# Side-chain replacements in a nanobody directed at an archaeal B5 domain

The target was the B5 domain of the phenylalanine–tRNA ligase beta subunit from Korarchaeum cryptofilum. The site combined nonpolar helical residues (F12, I16, L17, P58, I59, I67) with acidic ones (D54, D60, E63), alongside G18, H57, S66 and G70. All structures and binding effects described here were computed, and none were measured.

Target sequence: HEPEEMEVDLDFIRSILGLNLSEDDVVMQLLRARLDAECSDGKVRVLIPGYRSDFLHPIDVAEEVSITLGLNKIGY

Starting nanobody: QVQLVESGGGSAQPGGSLRLSCAVSGSDFSRYMAGWFRQAPGKQRELVARITRRGDSTNYADSVKGRFTISRDNGWNTVYLQSNSLKPEDSAVYYCNVAGWDEDRNRGLDYWGQGTQVTVSS

Modelled complex:
């Protein structure tokens, strides 16, 4: 059950959520969700643990970021 | 072809309420995150509320938190925005949005309605 890597465009996450999140914001939310992540050059690389079968597509990453943002504490 | 049709807009007095609805057809609605955005004249479009595909988590803009409630009915392919305690600054065109993933083409899906006007008198 090795981790799988998924690469997602930051602009995709921004577009899906309707929020102009920074690279650091997205990485922080993924780390809060206990997912190892890094971002550079507008690409978010996420390590998906093998026990997380609910992460199949980039939309799943965007949804996880949405869940971990809490009660809209990141403003626009 | 996926289509989104908003309804429920119109005029309201300050402190009033409107319930916006968005009917989604042409695809399995349960596969999409849904949301409401709004745009006032001369302003950028902004997120109002977003809801997960299963409806178990929501996010709101600070300006509407506590006053607006997003919900969805995957059986009726509809997303709603209950807009309470309306203020003049809530006046805008409100857009329904759904977002998903096309597995076959390995690309994002993003669909918008035509918008419905909400006007709150000053």
């Amino acid at each position: 059950h090795e981790p799988e890597e998924m690469e997602v465009d930051l602009d995709f996450i921004r577009s899906i959520l309707g929020l102009n999140l920074s690279e650091d914001d997205v990485v922080m939310q993924l780390l809060r969700a206990r997912l190892d992540a890094e971002c550079s050059d507008g690409k978010v690389r996420v390590l998906i643990p093998g026990y997380r079968s609910d992460f199949l597509h980039p939309i799943d990453v965007a949804e996880e970021v949405s869940i971990t943002l809490g009660l809209n504490k990141i403003g626009y | 072809q996926v289509q989104l049709v908003e309804s429920g807009g119109g005029s309201a007095q300050p402190g009033g309420s409107l319930r916006l609805s968005c009917a989604v057809s042409g695809s399995d609605f349960s596969r999409y995150m849904a949301g409401w955005f709004r745009q006032a004249p001369g302003k950028q479009r902004e997120l109002v509320a977003r809801i997960t595909r299963r409806g178990d988590s929501t996010n709101y803009a600070d300006s509407v938190k506590g006053r607006f409630t997003i919900s969805r009915d995957n059986g009726w392919n509809t997303v709603y925005l209950q807009s309470n305690s309306l203020k003049p600054e809530d006046s805008a065109v409100y857009y329904c949005n759904v977002a998903g993933w096309d597995e076959d083409r390995n690309r994002g899906l993003d669909y918008w309605g035509q918008g419905t006007q909400v006007t709150v008198s000053s």

Numbering was sequential along each chain, rather than following an antibody scheme. All replacements were in the nanobody, and each mutant was compared with its parent, the best design up to that point.

## G100V and W101R

This mutant was predicted to bind far less tightly than the parent, and no reliable complex was obtained. In CDR3, W101 had rested against target F12, H57, P58 and I59, with G100 at the edge of that patch. Arginine probably suited this largely nonpolar surface poorly, although valine may also have distorted the loop.

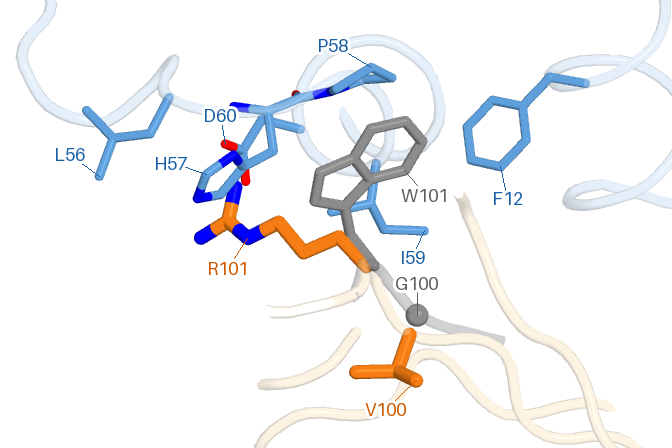
W101R and G100V overlaid on the parent's pose near target F12, H57, P58 and I59, with old side chains gray, new ones orange and target residues blue. Each close-up shows one of several predicted models, with close polar atoms joined by dashes; the text counts only contacts that most of the models share.

## G108E and L109K

Weaker binding was expected for this mutant. In CDR3, E108 reached target F12 and P58 but brought a negative charge close to target D9, while K109 lost leucine's slight contact with target I16. Binder W101 gained a hydrogen bond to target H57 but left F12 and I59. Repulsion and poorer nonpolar packing may both have contributed.

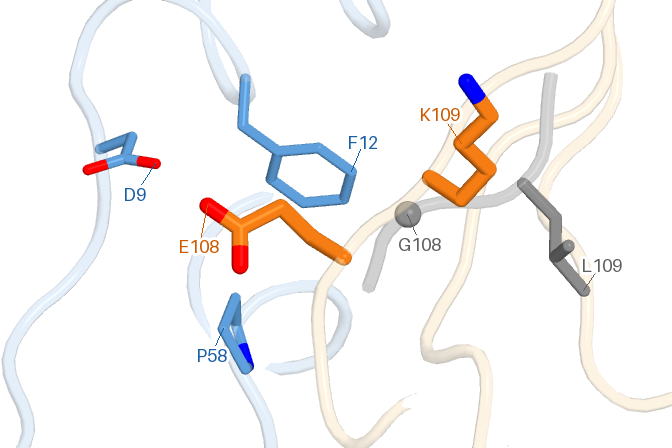
G108E and L109K with target D9, F12 and P58.

## T52D and E103R

With these replacements, modelled binding became much worse, and the pose was uncertain. T52 in CDR2 had lain against target E63 and I67, and E103 in CDR3 against target H57. Aspartate beside E63 would plausibly be repelled, but the charge reversal at 103 could also have been responsible.

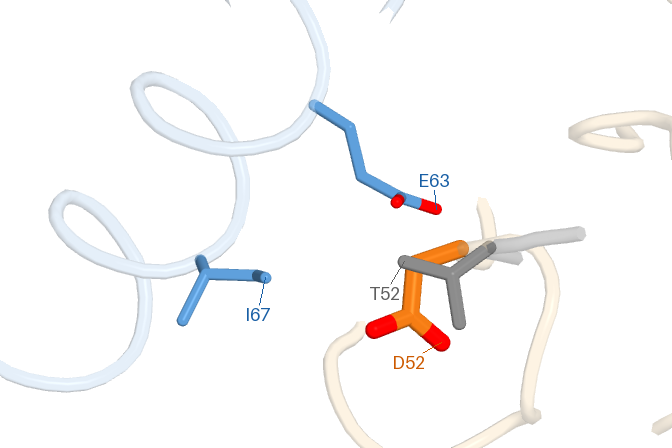
T52D with target E63 and I67.

## R53Y and G100W

This mutant was assessed as a far weaker binder in the prediction, with no dependable pose. Tyrosine could not reproduce the salt bridges from CDR2 residue R53 to target D60 and E63. Tryptophan added considerable bulk where G100 had only grazed target F12 and I59, so crowding was another possible cause.

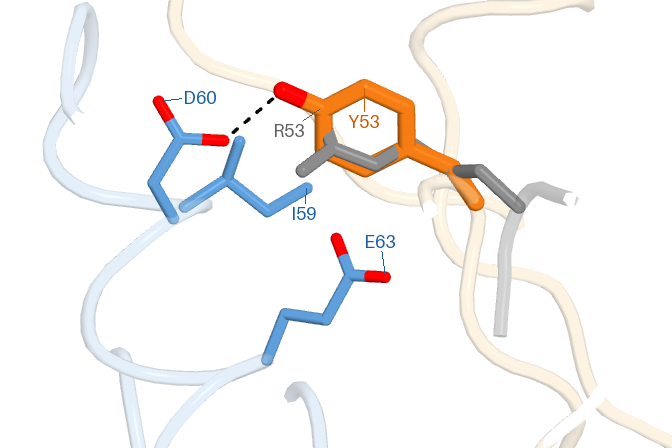
R53Y with target I59, D60 and E63.

## R50L and G108D

Predicted affinity fell sharply, and the nanobody could not be placed with confidence. R50 in CDR2 had contacted target I16 and L17 and donated a hydrogen bond to the I16 backbone, which a leucine side chain cannot do. Aspartate at 108 also introduced charge beside target F12.

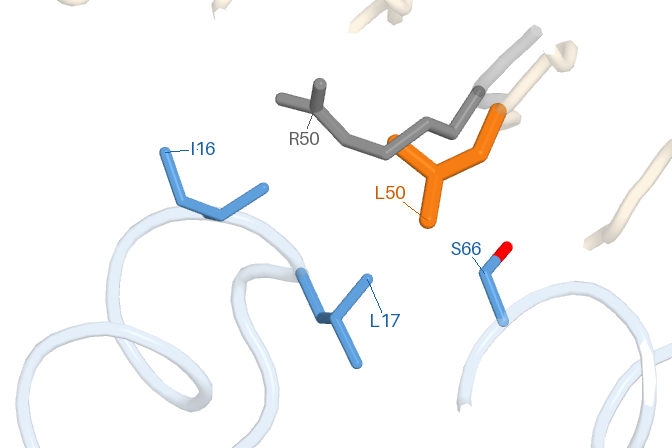
R50L with target I16, L17 and S66.

## T52R and D110L

Computed binding after these replacements was much weaker, without a credible pose. Although arginine could complement target E63, it may have fitted poorly where T52 met E63 and I67. D110 in CDR3 had only brushed target S15, and the effects of the two replacements could not be separated.

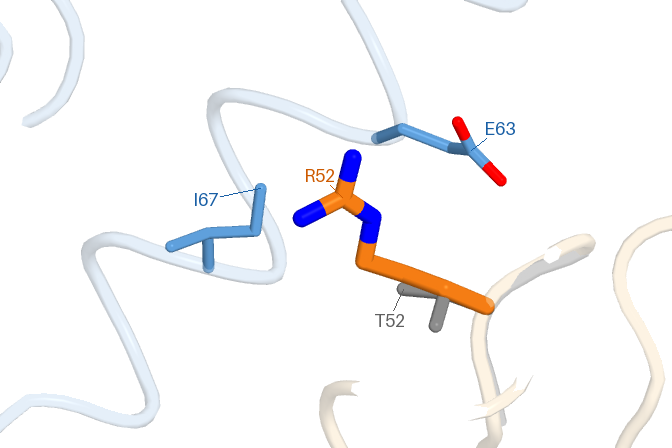
T52R with target E63 and I67.

## Y32Q and D110V

This mutant was predicted to bind more tightly and became the parent. Position 32 in CDR1 made no stable target contact before or after. V110 lightly touched target I16 as well as S15, and binder R50 and W101 gained hydrogen bonds to the target's L17 backbone and H57, respectively. Removing a charge near I16 may have helped, though neither replacement was tested alone.

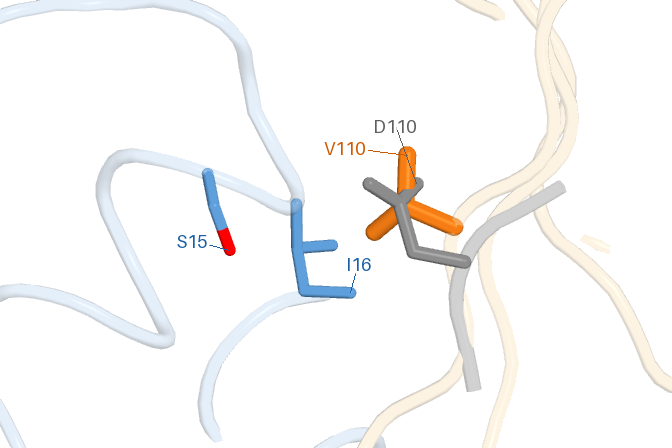
D110V with target S15 and I16.

## T52Y and T58A

Binding was expected to be about level with the parent, which was retained. Y52 kept threonine's contacts and added hydrogen bonds to target S66 and the I67 backbone, while A58 lost a marginal contact with target G70. Packing of binder L47 against target L19, and of binder R53 against target E63, disappeared, perhaps offsetting the gains.

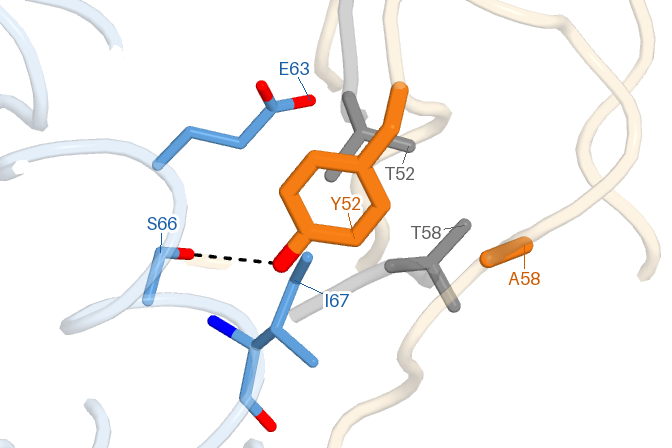
T52Y and T58A with target E63, S66 and I67.

## R53F and N59L

Modelled binding improved, and both CDR2 replacements were carried forward. F53 gave up arginine's salt bridges but still lay against target I59 and E63. L59 exchanged hydrogen bonds to target S66 for packing against target L69 and G70. Binder R54 formed a salt bridge with target D54, despite approaching the like-charged target R52. This new pairing and the added nonpolar contact may have compensated for the lost bonds.

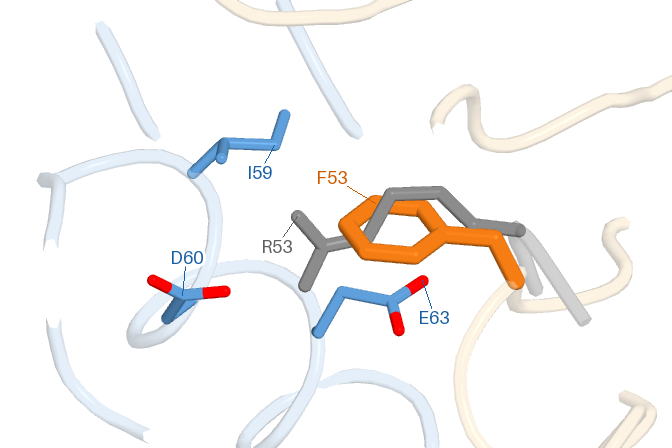
R53F with target I59, D60 and E63.

## T52Y and R107T

The prediction indicated stronger binding, and this mutant became the parent. Where threonine had contacted only target E63, Y52 spanned E63, S66 and I67 and hydrogen-bonded to the S66 side chain and backbone. Binder Q32 now engaged target I59, D60 and E63. Position 107 in CDR3 made no lasting contact in either form. The different outcome from the earlier T52Y mutant could have reflected the changed parent or the accompanying replacement.

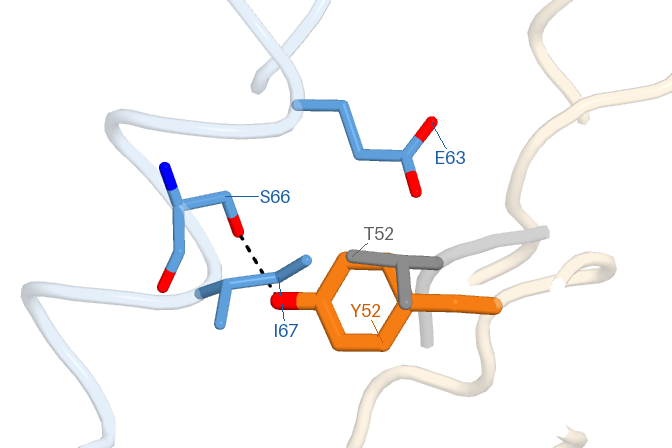
T52Y with target E63, S66 and I67.

## R50Y and G108Y

Predicted affinity dropped steeply, and no convincing complex emerged. In this parent, R50 had hydrogen-bonded to the target's L17 backbone and S66, a bridge that a rigid tyrosine was unlikely to reproduce. The ring at 108 may also have crowded target F12 and I16.

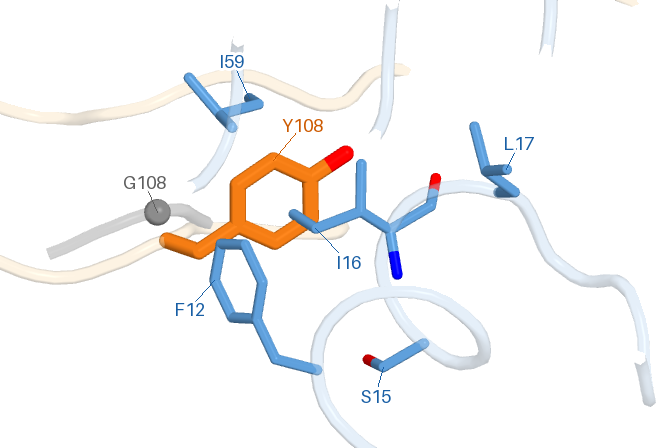
G108Y overlaid on the parent's pose near target F12, I16 and L17.

## R50N and W101S

Binding after these replacements was computed to be far weaker, and the pose was unresolved. Asparagine probably lacked the reach of R50 toward target L17 and S66. Serine removed the indole that had covered target H57, P58 and I59 and hydrogen-bonded to H57.

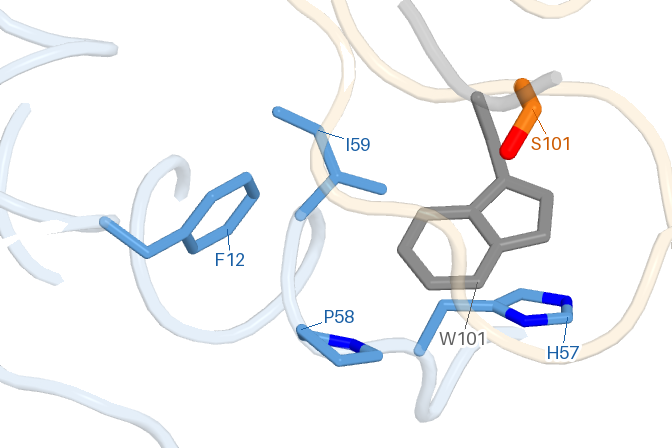
W101S with target F12, H57, P58 and I59.

## E103Y and G108F

This mutant was expected to bind much less tightly and gave no trustworthy pose. Tyrosine replaced the carboxylate that had hydrogen-bonded to target H57. Phenylalanine at 108 matched the nonpolar character of target F12 and I16, but the loop may have needed glycine's small size or flexibility.

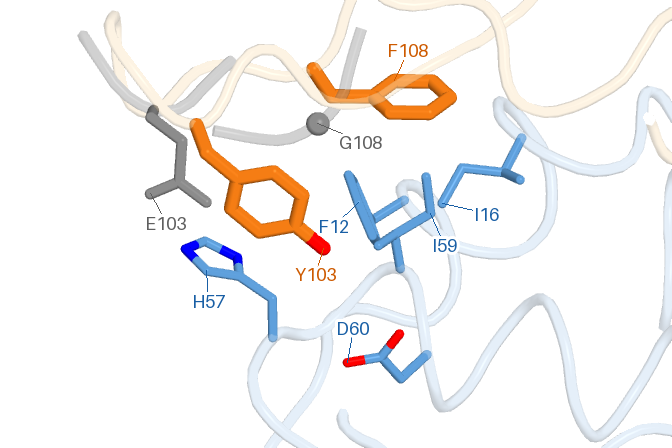
G108F and E103Y with target F12, I16 and H57.

## Y52S and L109Y

The model pointed to weaker binding. S52 only skimmed target E63, losing tyrosine's contacts with S66 and I67, and binder Q32 disengaged from target I59, D60 and E63. Y109, like leucine, scarcely reached target I16. The loss of the ring at 52 was therefore the likelier explanation.

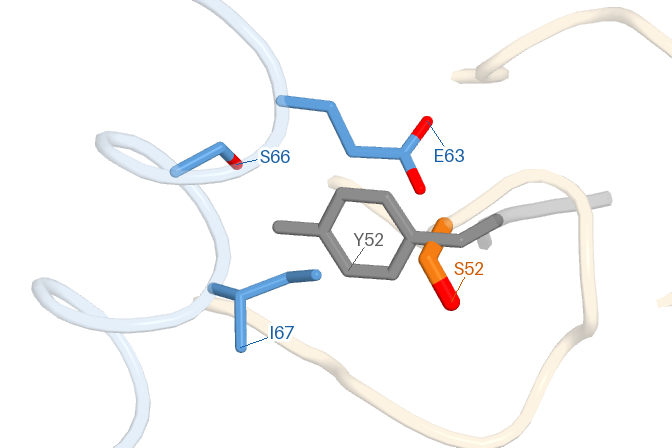
Y52S with target E63, S66 and I67.

## Q32N and G108A

Predicted binding became far worse. N32 preserved glutamine's contacts with target I59, D60 and E63, and A108 settled against target F12. However, binder R54 lost its salt bridge to target D60, while binder A99 and W112 left target I16 and G18, respectively. The local contacts did not explain so large an effect, although a change in CDR3 shape was possible.

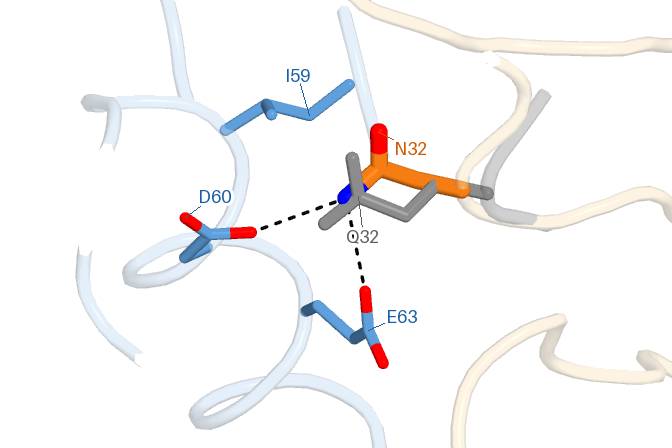
Q32N with target I59, D60 and E63.

## Y52N and G108P

This mutant was assessed computationally as binding far less strongly. N52 contacted target E63 but not S66 or I67, and binder Q32 again lost its interactions. P108 met target F12, but proline restricts the backbone much more than glycine and may have compounded the loss at 52.

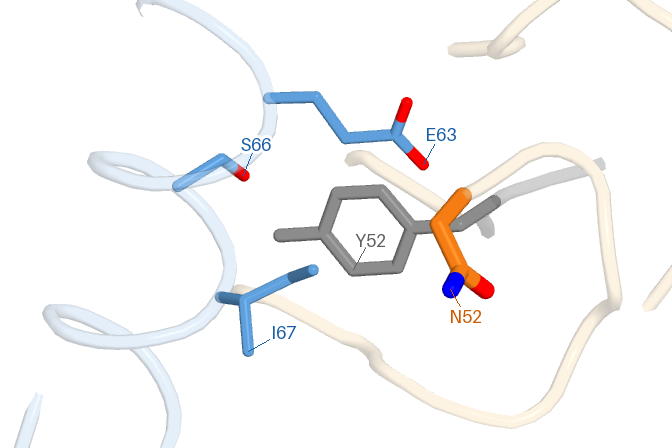
Y52N with target E63, S66 and I67.

## N97Y and L109M

Modelled affinity fell substantially, and the pose shifted. Both CDR3 residues remained peripheral, with Y97 near target I16 and M109 near target F12 instead of I16. Binder Q32 traded its hydrogen bonds to target D60 and E63 for one to H57. The bulkier tyrosine may have displaced the nanobody, but its effect was not isolated.

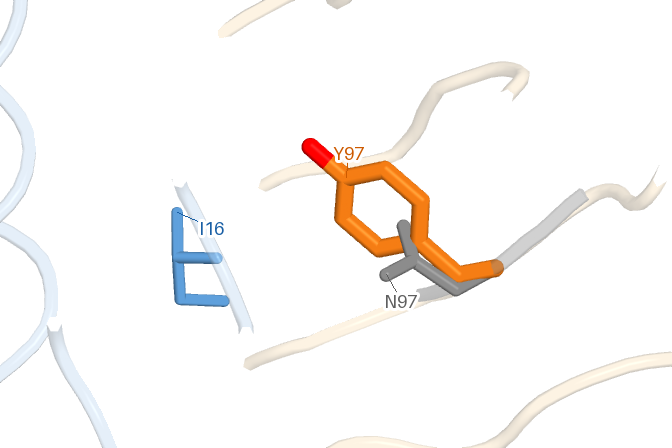
N97Y near target I16, with the parent overlaid on the new pose.

## Final design and interface preferences

The best design carried Y32Q, T52Y, R53F, N59L, R107T and D110V. It was predicted to bind far better than the starting nanobody, with moderate confidence in the modelled interface.

Final sequence: QVQLVESGGGSAQPGGSLRLSCAVSGSDFSRQMAGWFRQAPGKQRELVARIYFRGDSTLYADSVKGRFTISRDNGWNTVYLQSNSLKPEDSAVYYCNVAGWDEDRNTGLVYWGQGTQVTVSS

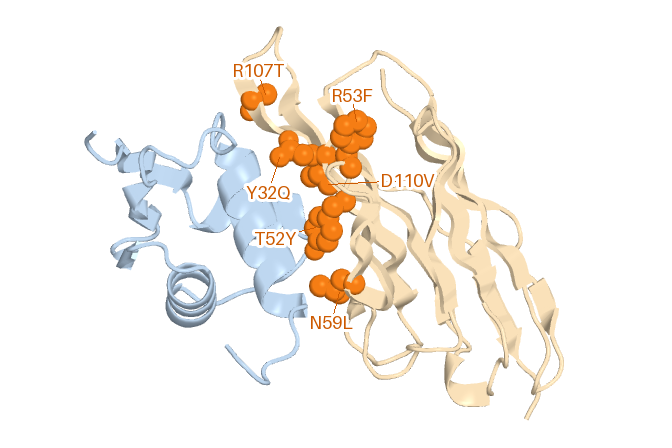
The final complex, with the target pale blue, the nanobody pale orange and side chains that differ from the start as orange spheres.

Because replacements came in pairs, individual preferences remained inferences. The predictions favored a large aromatic residue at binder position 101, covering target H57, P58 and I59, with E103 bonding to H57. They favored a long hydrogen-bond donor, R50, bridging target L17 and S66, and tyrosine at 52 along target E63, S66 and I67. Binder Q32 and R54 supplied polar and positive partners for the target's acidic patch, while nonpolar L59 lay against target G70, and A99 and V110 against target I16. Framework residues F37 and W112 met target G18.

The predictions argued against charged or small polar replacements at 52, loss of R50, W101 or E103, and added bulk at 97 or 100. They also favored keeping glycine at 108, since every mutant that replaced it fared worse, even when the new side chain gained contact with the target.